Biochemist: The target is a DUF3127 domain-containing protein, with this sequence: MDLVLNCKVKKVGQLQTGTSKAGNPWQKRNLLVEEIGSMYAKEVYFYVMGNLCDLQLKEGDTITAHLEIRAREYQGKYYNEVGCFKIDMPQLAQAPAPAPSPAPAQPERRDDLPF

The starting design is a 65-residue minibinder: SEEAIEAYVMKVDSPGMAQLYSYFYFLDKGVSNERIERLLERLERVSTKEEVRRVLREFMRELLQ

Folding the sequences together gives this model.
């Protein structure tokens, strides 16, 4: 299911990094956003991974986020995983080309994947 | 192997799930970040389960070569 959310960035989380089982670096970043066009402001929290982490998003930026929501079970309890796999920035169609720089790899567990 | 390819492909049931799961899955298999990001770009352009599965099969068979 492709959930499409027009939203404003409220908080940009710190970049999370680590190494895969094969030694490749990974990156992930959490975002807090607020839905645009709602009479009652609704906040949504999700993550981006890979090159999407290199977008230089700032508080107040308007984006269209494409989300996937999956139920996950851990130790008999269910929670929702919310991941963002695509971001469109239509108000910034010529969006500044952020200089993608690989974050320095830091040892960090990567233990929130279902596989 | 072809068995491993089909096992993965059959778990993927949406374009979004394909992109989110493939990033970490192929990193754990040792595929370079550059190749994985190219796969994610291809997956971004398709919208059906069959198209997603075709792209994944093609990519994984390329890895076997």
């Amino acid at each position: 299911m492709d959930l499409v959310l027009n939203c404003k960035v409220k908080k940009v989380g710190q970049l999370q990094t680590g190494t895969s089982k094969a030694g490749n670096p990974w990156q992930k970043r959490n975002l807090l956003v607020e839905e645009i066009g709602s009479m009652y402001a609704k906040e949504v929290y999700f993550y981006v991974m890979g090159n999407l982490c290199d977008l230089q998003l700032k508080e107040g930026d308007t984006i269209t986020a494409h989300l996937e929501i999956r139920a996950r079970e851990y130790q008999g309890k269910y929670y929702n995983e919310v991941g963002c796999f695509k971001i469109d920035m239509p108000q910034l169609a010529q969006a500044p080309a952020p200089a993608p720089s690989p974050a320095p790899a830091q040892p960090e567990r990567r233990d929130d994947l279902p596989f | 192997s072809e068995e491993a390819i089909e096992a993965y492909v059959m778990k993927v049931d949406s374009p979004g799930m394909a992109q989110l799961y493939s990033y970490f899955y192929f990193l754990d298999k040792g595929v370079s970040n550059e190749r994985i990001e190219r796969l994610l770009e291809r997956l971004e352009r398709v919208s059906t389960k069959e198209e997603v599965r075709r792209v994944l099969r093609e990519f994984m068979r390329e890895l076997l070569q």

Where does it sit?

Structural biologist: Its second helix lies across the target's strands, meeting W26, Y47, E68, R70, F85 and the loop residue M49, and reaches the loop around K21. Its third helix touches the target's N51 and K86. All structures and binding effects here are a model's predictions, not measurements.

Biochemist: Take D13Y+G30Y, both in binder loops. D13 forms a salt bridge with the target's R70, and G30 grazes its A22 and N24. Is this a predicted downgrade from the starting baseline?

Structural biologist: Yes, a large one, with no reliable pose. Losing the charge pair could hurt, as could forcing a ring into a glycine's space.

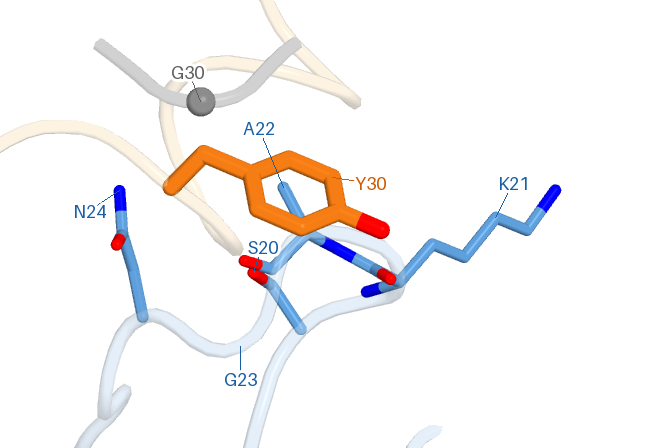
G30Y overlaid on the baseline pose near target A22 and N24, with the old side chain gray, the new one orange and target residues blue. Here and below, any dashes link polar atoms that lie close in one sampled model; the description keeps to bonds found in a majority of the models.

Biochemist: Binder L27, in helix 2, packs against target N24 and W26 and hydrogen-bonds through its backbone to S20. L40, in helix 3, brushes target M49. Does L27A+L40V lose affinity?

Structural biologist: Yes, predicted affinity falls sharply, and the binder's placement becomes uncertain. Both side chains shrink, plausibly leaving gaps in the packing.

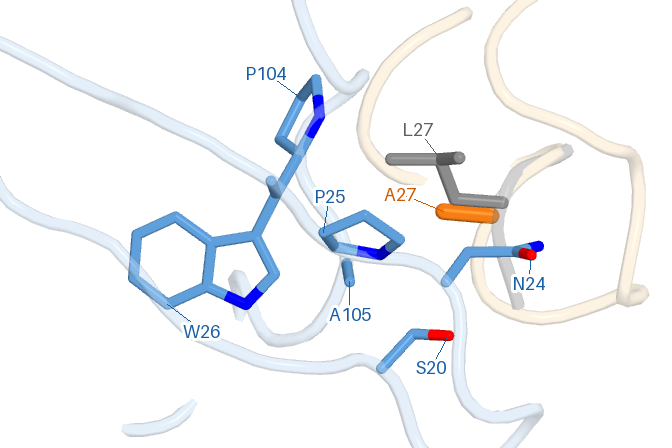
L27A beside target S20, N24 and W26.

Biochemist: L27V+E44Q changes that leucine again, along with helix 3's E44, which rests against target K86. Does it disrupt association?

Structural biologist: Yes, severely in the model, which finds no convincing pose. Valine is shorter and less suited to helices, while glutamine removes a negative charge beside a lysine. Either could matter.

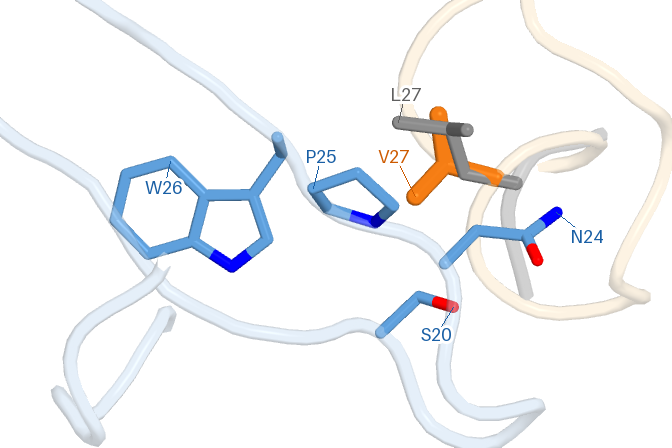
L27V overlaid on the baseline pose near target N24 and W26.

Biochemist: Binder K11, in helix 1, has no lasting target contact, while F24, in helix 2, lies against target W26 and M49. Could K11E+F24L tighten the hold?

Structural biologist: No, the predicted hold is looser. L24 reaches the same partners, so the contacts don't explain it. Leucine may cover them less well than a flat ring, though K11E could contribute.

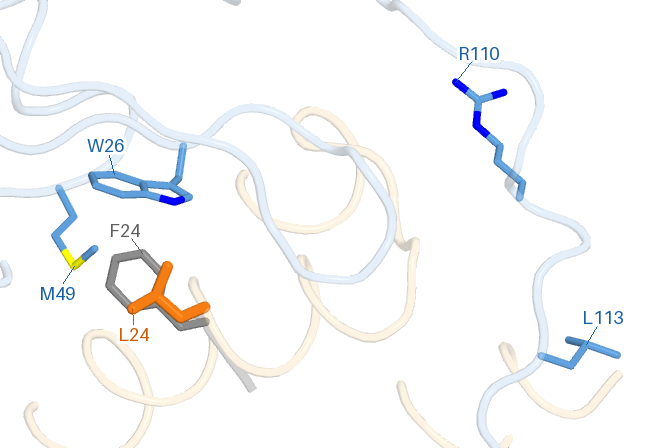
F24L beside target W26 and M49.

Biochemist: Binder D28, in helix 2, leans on target K21 and hydrogen-bonds to its backbone. Is K11I+D28L, which also changes the noncontacting K11, a downgrade?

Structural biologist: Yes, a large predicted one, without a trustworthy pose. Leucine's side chain cannot make that hydrogen bond, a likely cost, although K11I clouds the attribution.

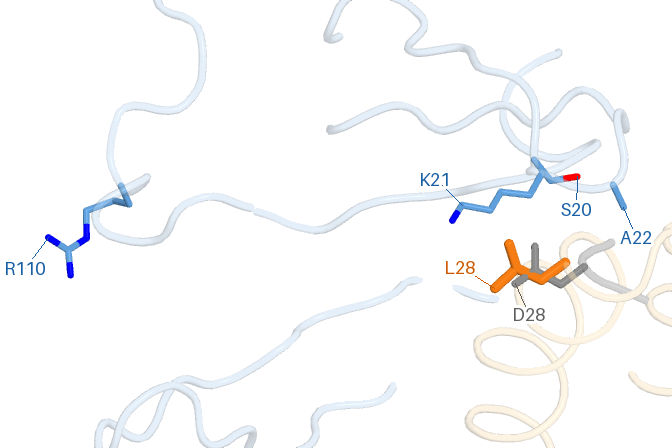
D28L beside target S20, K21 and A22.

Biochemist: In binder helix 2, M17 packs against target R70 and Y21 has no consistent partner. Does M17S+Y21E lose affinity?

Structural biologist: No, it gains predicted affinity and becomes the baseline. E21 packs against R70 and forms salt bridges with both it and target R72, while S17 only skims E68 and R70. The new charge pairing probably outweighs the lost methionine contact and binder D13's proximity to the like-charged target E68.

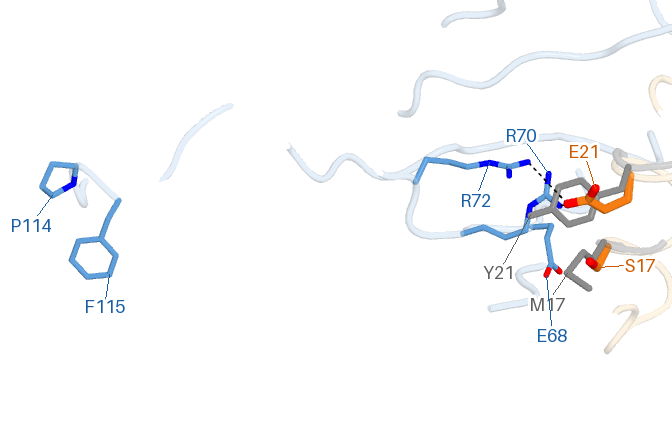
M17S+Y21E beside target E68, R70 and R72.

Biochemist: Binder Q19, in helix 2, touches target F85. E37, in helix 3, contacts target G50 and N51, hydrogen-bonding to the latter. Does Q19M+E37Q disrupt association?

Structural biologist: No, modelled association improves, and both mutations join the baseline. M19 stays against F85, Q37 rests on N51 without the hydrogen bonds, and binder L27 adds a backbone hydrogen bond to target N24. Methionine may be the better partner for a nonpolar ring, but neither mutation is isolated.

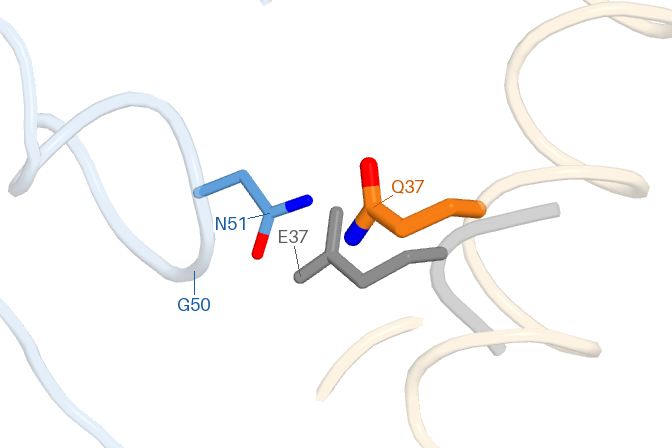
E37Q beside target G50 and N51.

Biochemist: Could F24Y+E44K tighten the hold? The binder's F24 sits on target W26 and M49, and its E44 on target K86.

Structural biologist: No, the model gives a looser hold. Y24 keeps both partners, but K44 leaves K86 and only grazes target F85. Repulsion between the lysines is plausible, and tyrosine's hydroxyl may suit the nonpolar patch poorly.

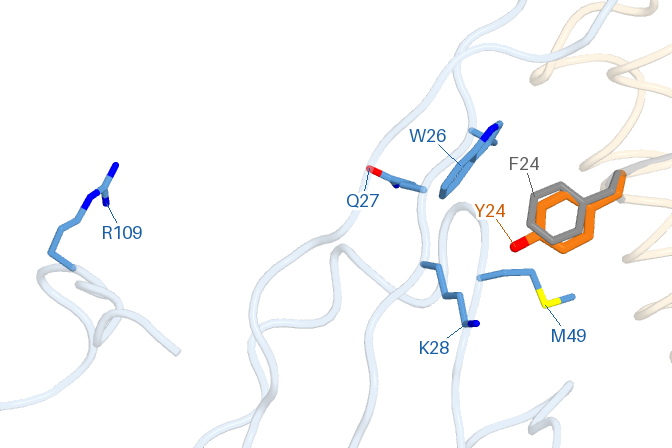
F24Y beside target W26 and M49.

Biochemist: F24H+L27F+E44K replaces those same residues plus binder L27, which lies against target N24 and W26. Is it a downgrade?

Structural biologist: Yes, a steep predicted one, with no dependable pose. Histidine is more polar than phenylalanine, F27 may not fit the leucine's space, and the charge reversal recurs. Their effects can't be separated.

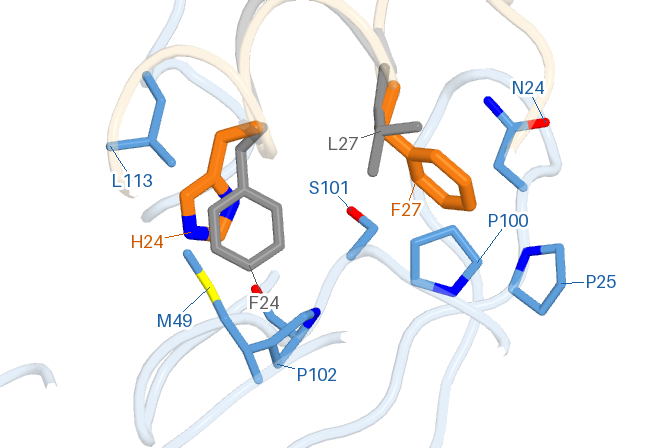
F24H+L27F near target N24, P25 and M49.

Biochemist: Does F24D+D28Y lose affinity? It replaces the binder's ring on target W26 and M49 and its hydrogen-bonding partner for target K21.

Structural biologist: Yes, the predicted loss is large. D24 swaps its packing for a salt bridge with target K28, and Y28 hardly reaches K21. Binder Y23 and G30 gain hydrogen bonds to target G50 and N24 respectively, while L27 loses its bond to N24. The new polar contacts apparently can't replace the old ones.

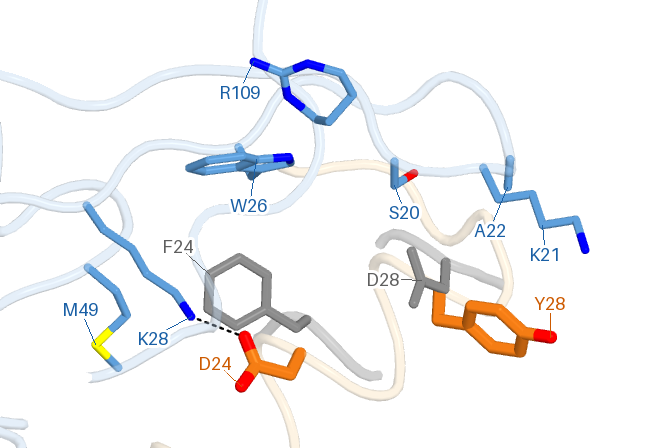
F24D+D28Y near target K21, W26, K28 and M49.

Biochemist: Binder S17 now packs against target E68. V12, in a loop, and E34, in helix 3, make no steady target contact. Does V12F+S17R+E34A disrupt association?

Structural biologist: No, it is predicted to promote association and becomes the baseline. R17 lies against E68, possibly helped by their opposite charges, yet it also approaches the positive target R70, and binder E21 loses its bridge to R72. F12 and A34 stay off the target, so the contacts leave the gain largely unexplained.

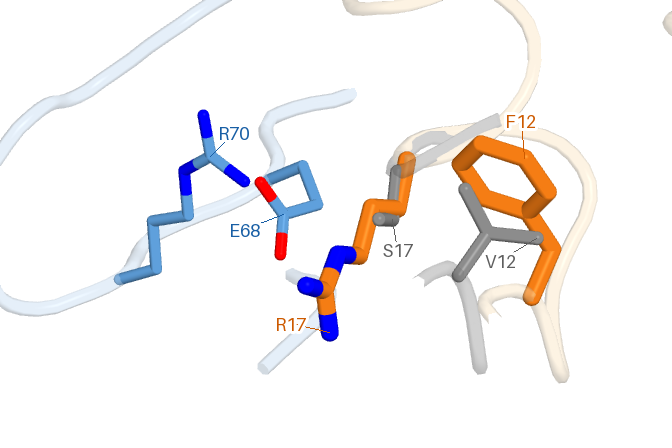
V12F+S17R, with target E68 and R70.

Biochemist: In this baseline, binder E21 and E44 form salt bridges with target R70 and K86, respectively. Could E21K+E44Y tighten the hold?

Structural biologist: No, the computed hold is far looser. K21 on the binder faces target R70 and R72, and Y44 touches K86 without pairing charges. Losing both bridges while adding repulsion is the likely cause.

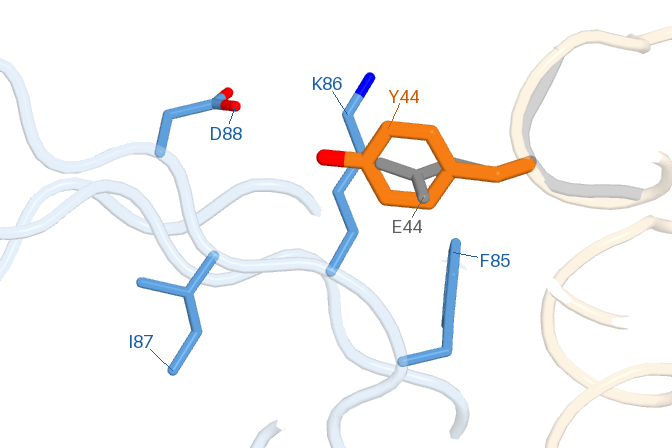
E44Y beside target F85 and K86.

Biochemist: F24I+Y25L changes the binder's contact with target W26 and M49, plus a helix 2 neighbor with no regular target partner. Is that a downgrade?

Structural biologist: Yes, the prediction is worse. I24 keeps only M49, and L25 stays off the target. Binder L20 also loses target Y47 and M49, and binder N33 its hydrogen bond to target P25. The phenylalanine may help seat the surrounding interface, although Y25L could play a part.

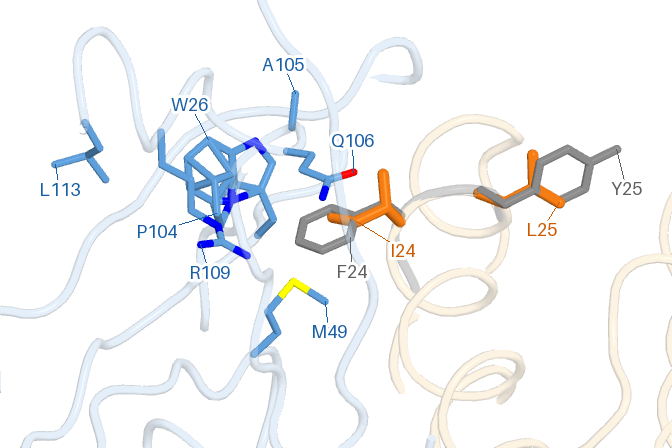
F24I+Y25L near target W26 and M49.

Biochemist: In binder helix 2, G16 skims target E68 and F85. Y23 packs against target W26, M49 and G50 and hydrogen-bonds to Q27's backbone, and L27 meets target S20, N24 and W26. Does G16H+Y23R+L27M lose affinity?

Structural biologist: Yes, heavily in the prediction, and no credible pose emerges. Arginine brings charge to a largely nonpolar patch, histidine may crowd the glycine's spot, and methionine lacks leucine's branched shape. Any of these could be responsible.

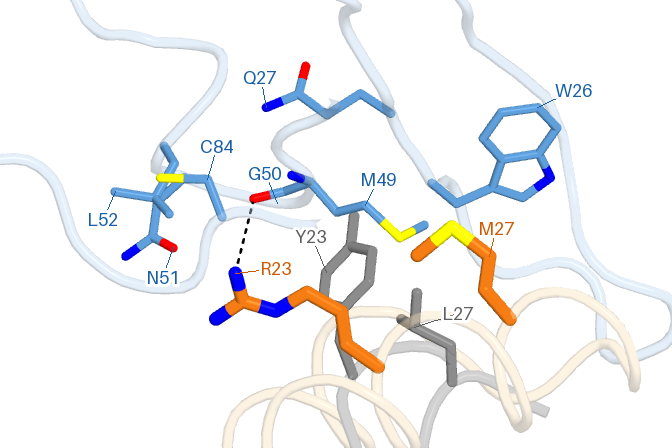
Y23R+L27M near target W26, Q27, M49 and G50.

Biochemist: Binder D28 hydrogen-bonds to the backbone of target K21, and N33, in helix 3, to that of target P25. Does D28H+N33S disrupt association?

Structural biologist: Yes, modelled association suffers badly. S33 keeps the P25 bond and binder Y23 gains one to target G50, but H28 only brushes target S20, K21 and A22. That points toward the lost aspartate.

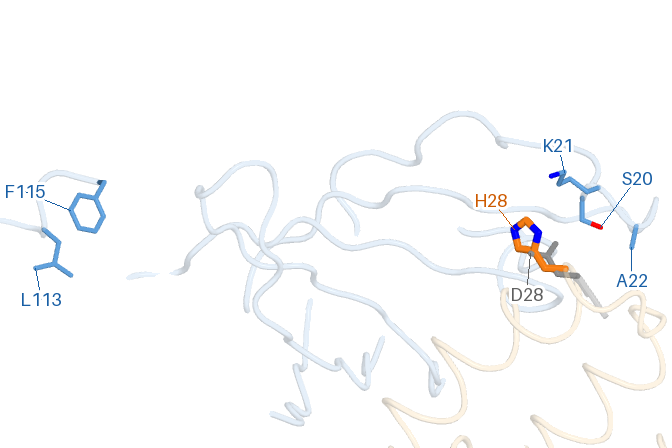
D28H beside target S20, K21 and A22.

Biochemist: Could D28H+N33A, replacing those same partners of target K21 and P25, tighten the hold?

Structural biologist: No, it is expected to be much looser. H28 lies against target S20 and P114 without the K21 bond, and A33 loses touch with the target. Both histidine designs fare poorly whether or not the P25 bond survives, which implicates D28H without isolating it.

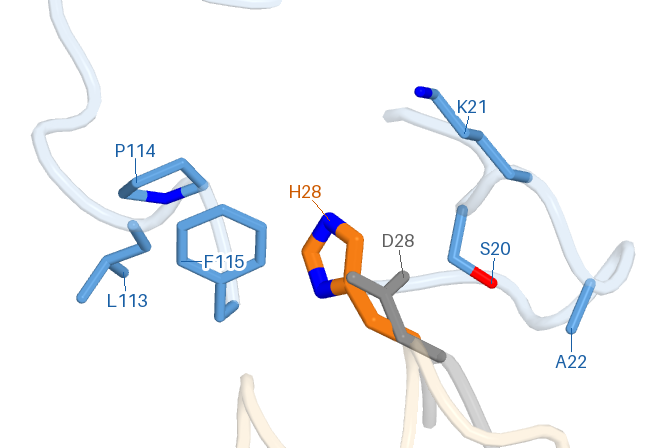
D28H near target S20, K21 and P114.

Biochemist: Binder Y23 contacts target W26, Q27, M49 and G50, and E44 pairs with target K86. Is Y23W+E44N a downgrade?

Structural biologist: Yes, a large predicted one, and the binder shifts. W23 keeps the packing but lacks the Q27 hydrogen bond, and N44 scarcely reaches K86. Binder F24 moves from target W26 and M49 to Y47, and L27 also loses W26. The bigger ring may push the helix out of place, compounding the lost salt bridge.

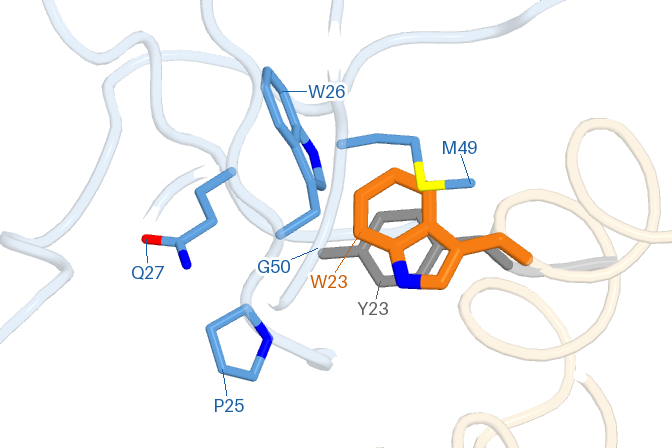
Y23W beside target W26, Q27, M49 and G50.

Biochemist: Which design is best overall?

Structural biologist: The one carrying V12F+M17R+Q19M+Y21E+E34A+E37Q, predicted to be far better than the start, with a confidently modelled interface: SEEAIEAYVMKFDSPGRAMLESYFYFLDKGVSNARIQRLLERLERVSTKEEVRRVLREFMRELLQ

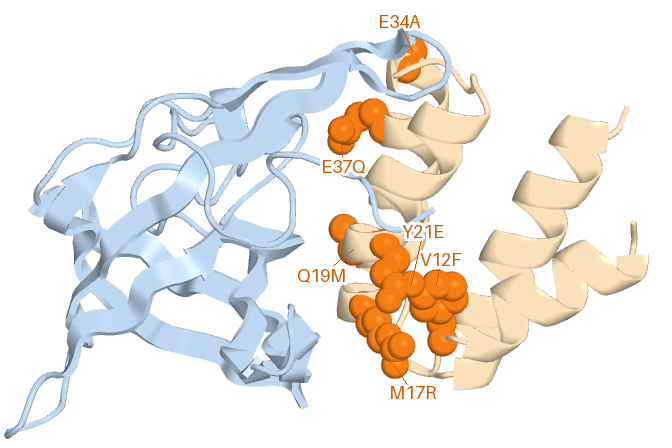
The final complex, with the target pale blue, the binder pale orange and the side chains that differ from the start as orange spheres.

Biochemist: What does this target want from a binder?

Structural biologist: The predictions favor a closely fitted hydrophobic face on helix 2, though mutations always come in combination, so individual roles are inferred. Binder Y23, F24 and L27 gather around target W26, with the two rings also covering M49 and Y23 bonding to Q27. L20, never mutated, spans target Y47, M49, E68, G83 and F85, and M19 adds a nonpolar contact with F85.

Around that face, the model prefers acidic side chains at binder positions 21, 28 and 44, facing target R70, K21 and K86. Binder N33 and Q37 supply hydrogen bonds to target P25 and N51 in the final complex, and arginine is accommodated at position 17, beside target E68.

The predictions argue against resizing or adding polarity to binder positions 23, 24 and 27, giving up D28's hydrogen bond, or placing positive charge at 21 or 44.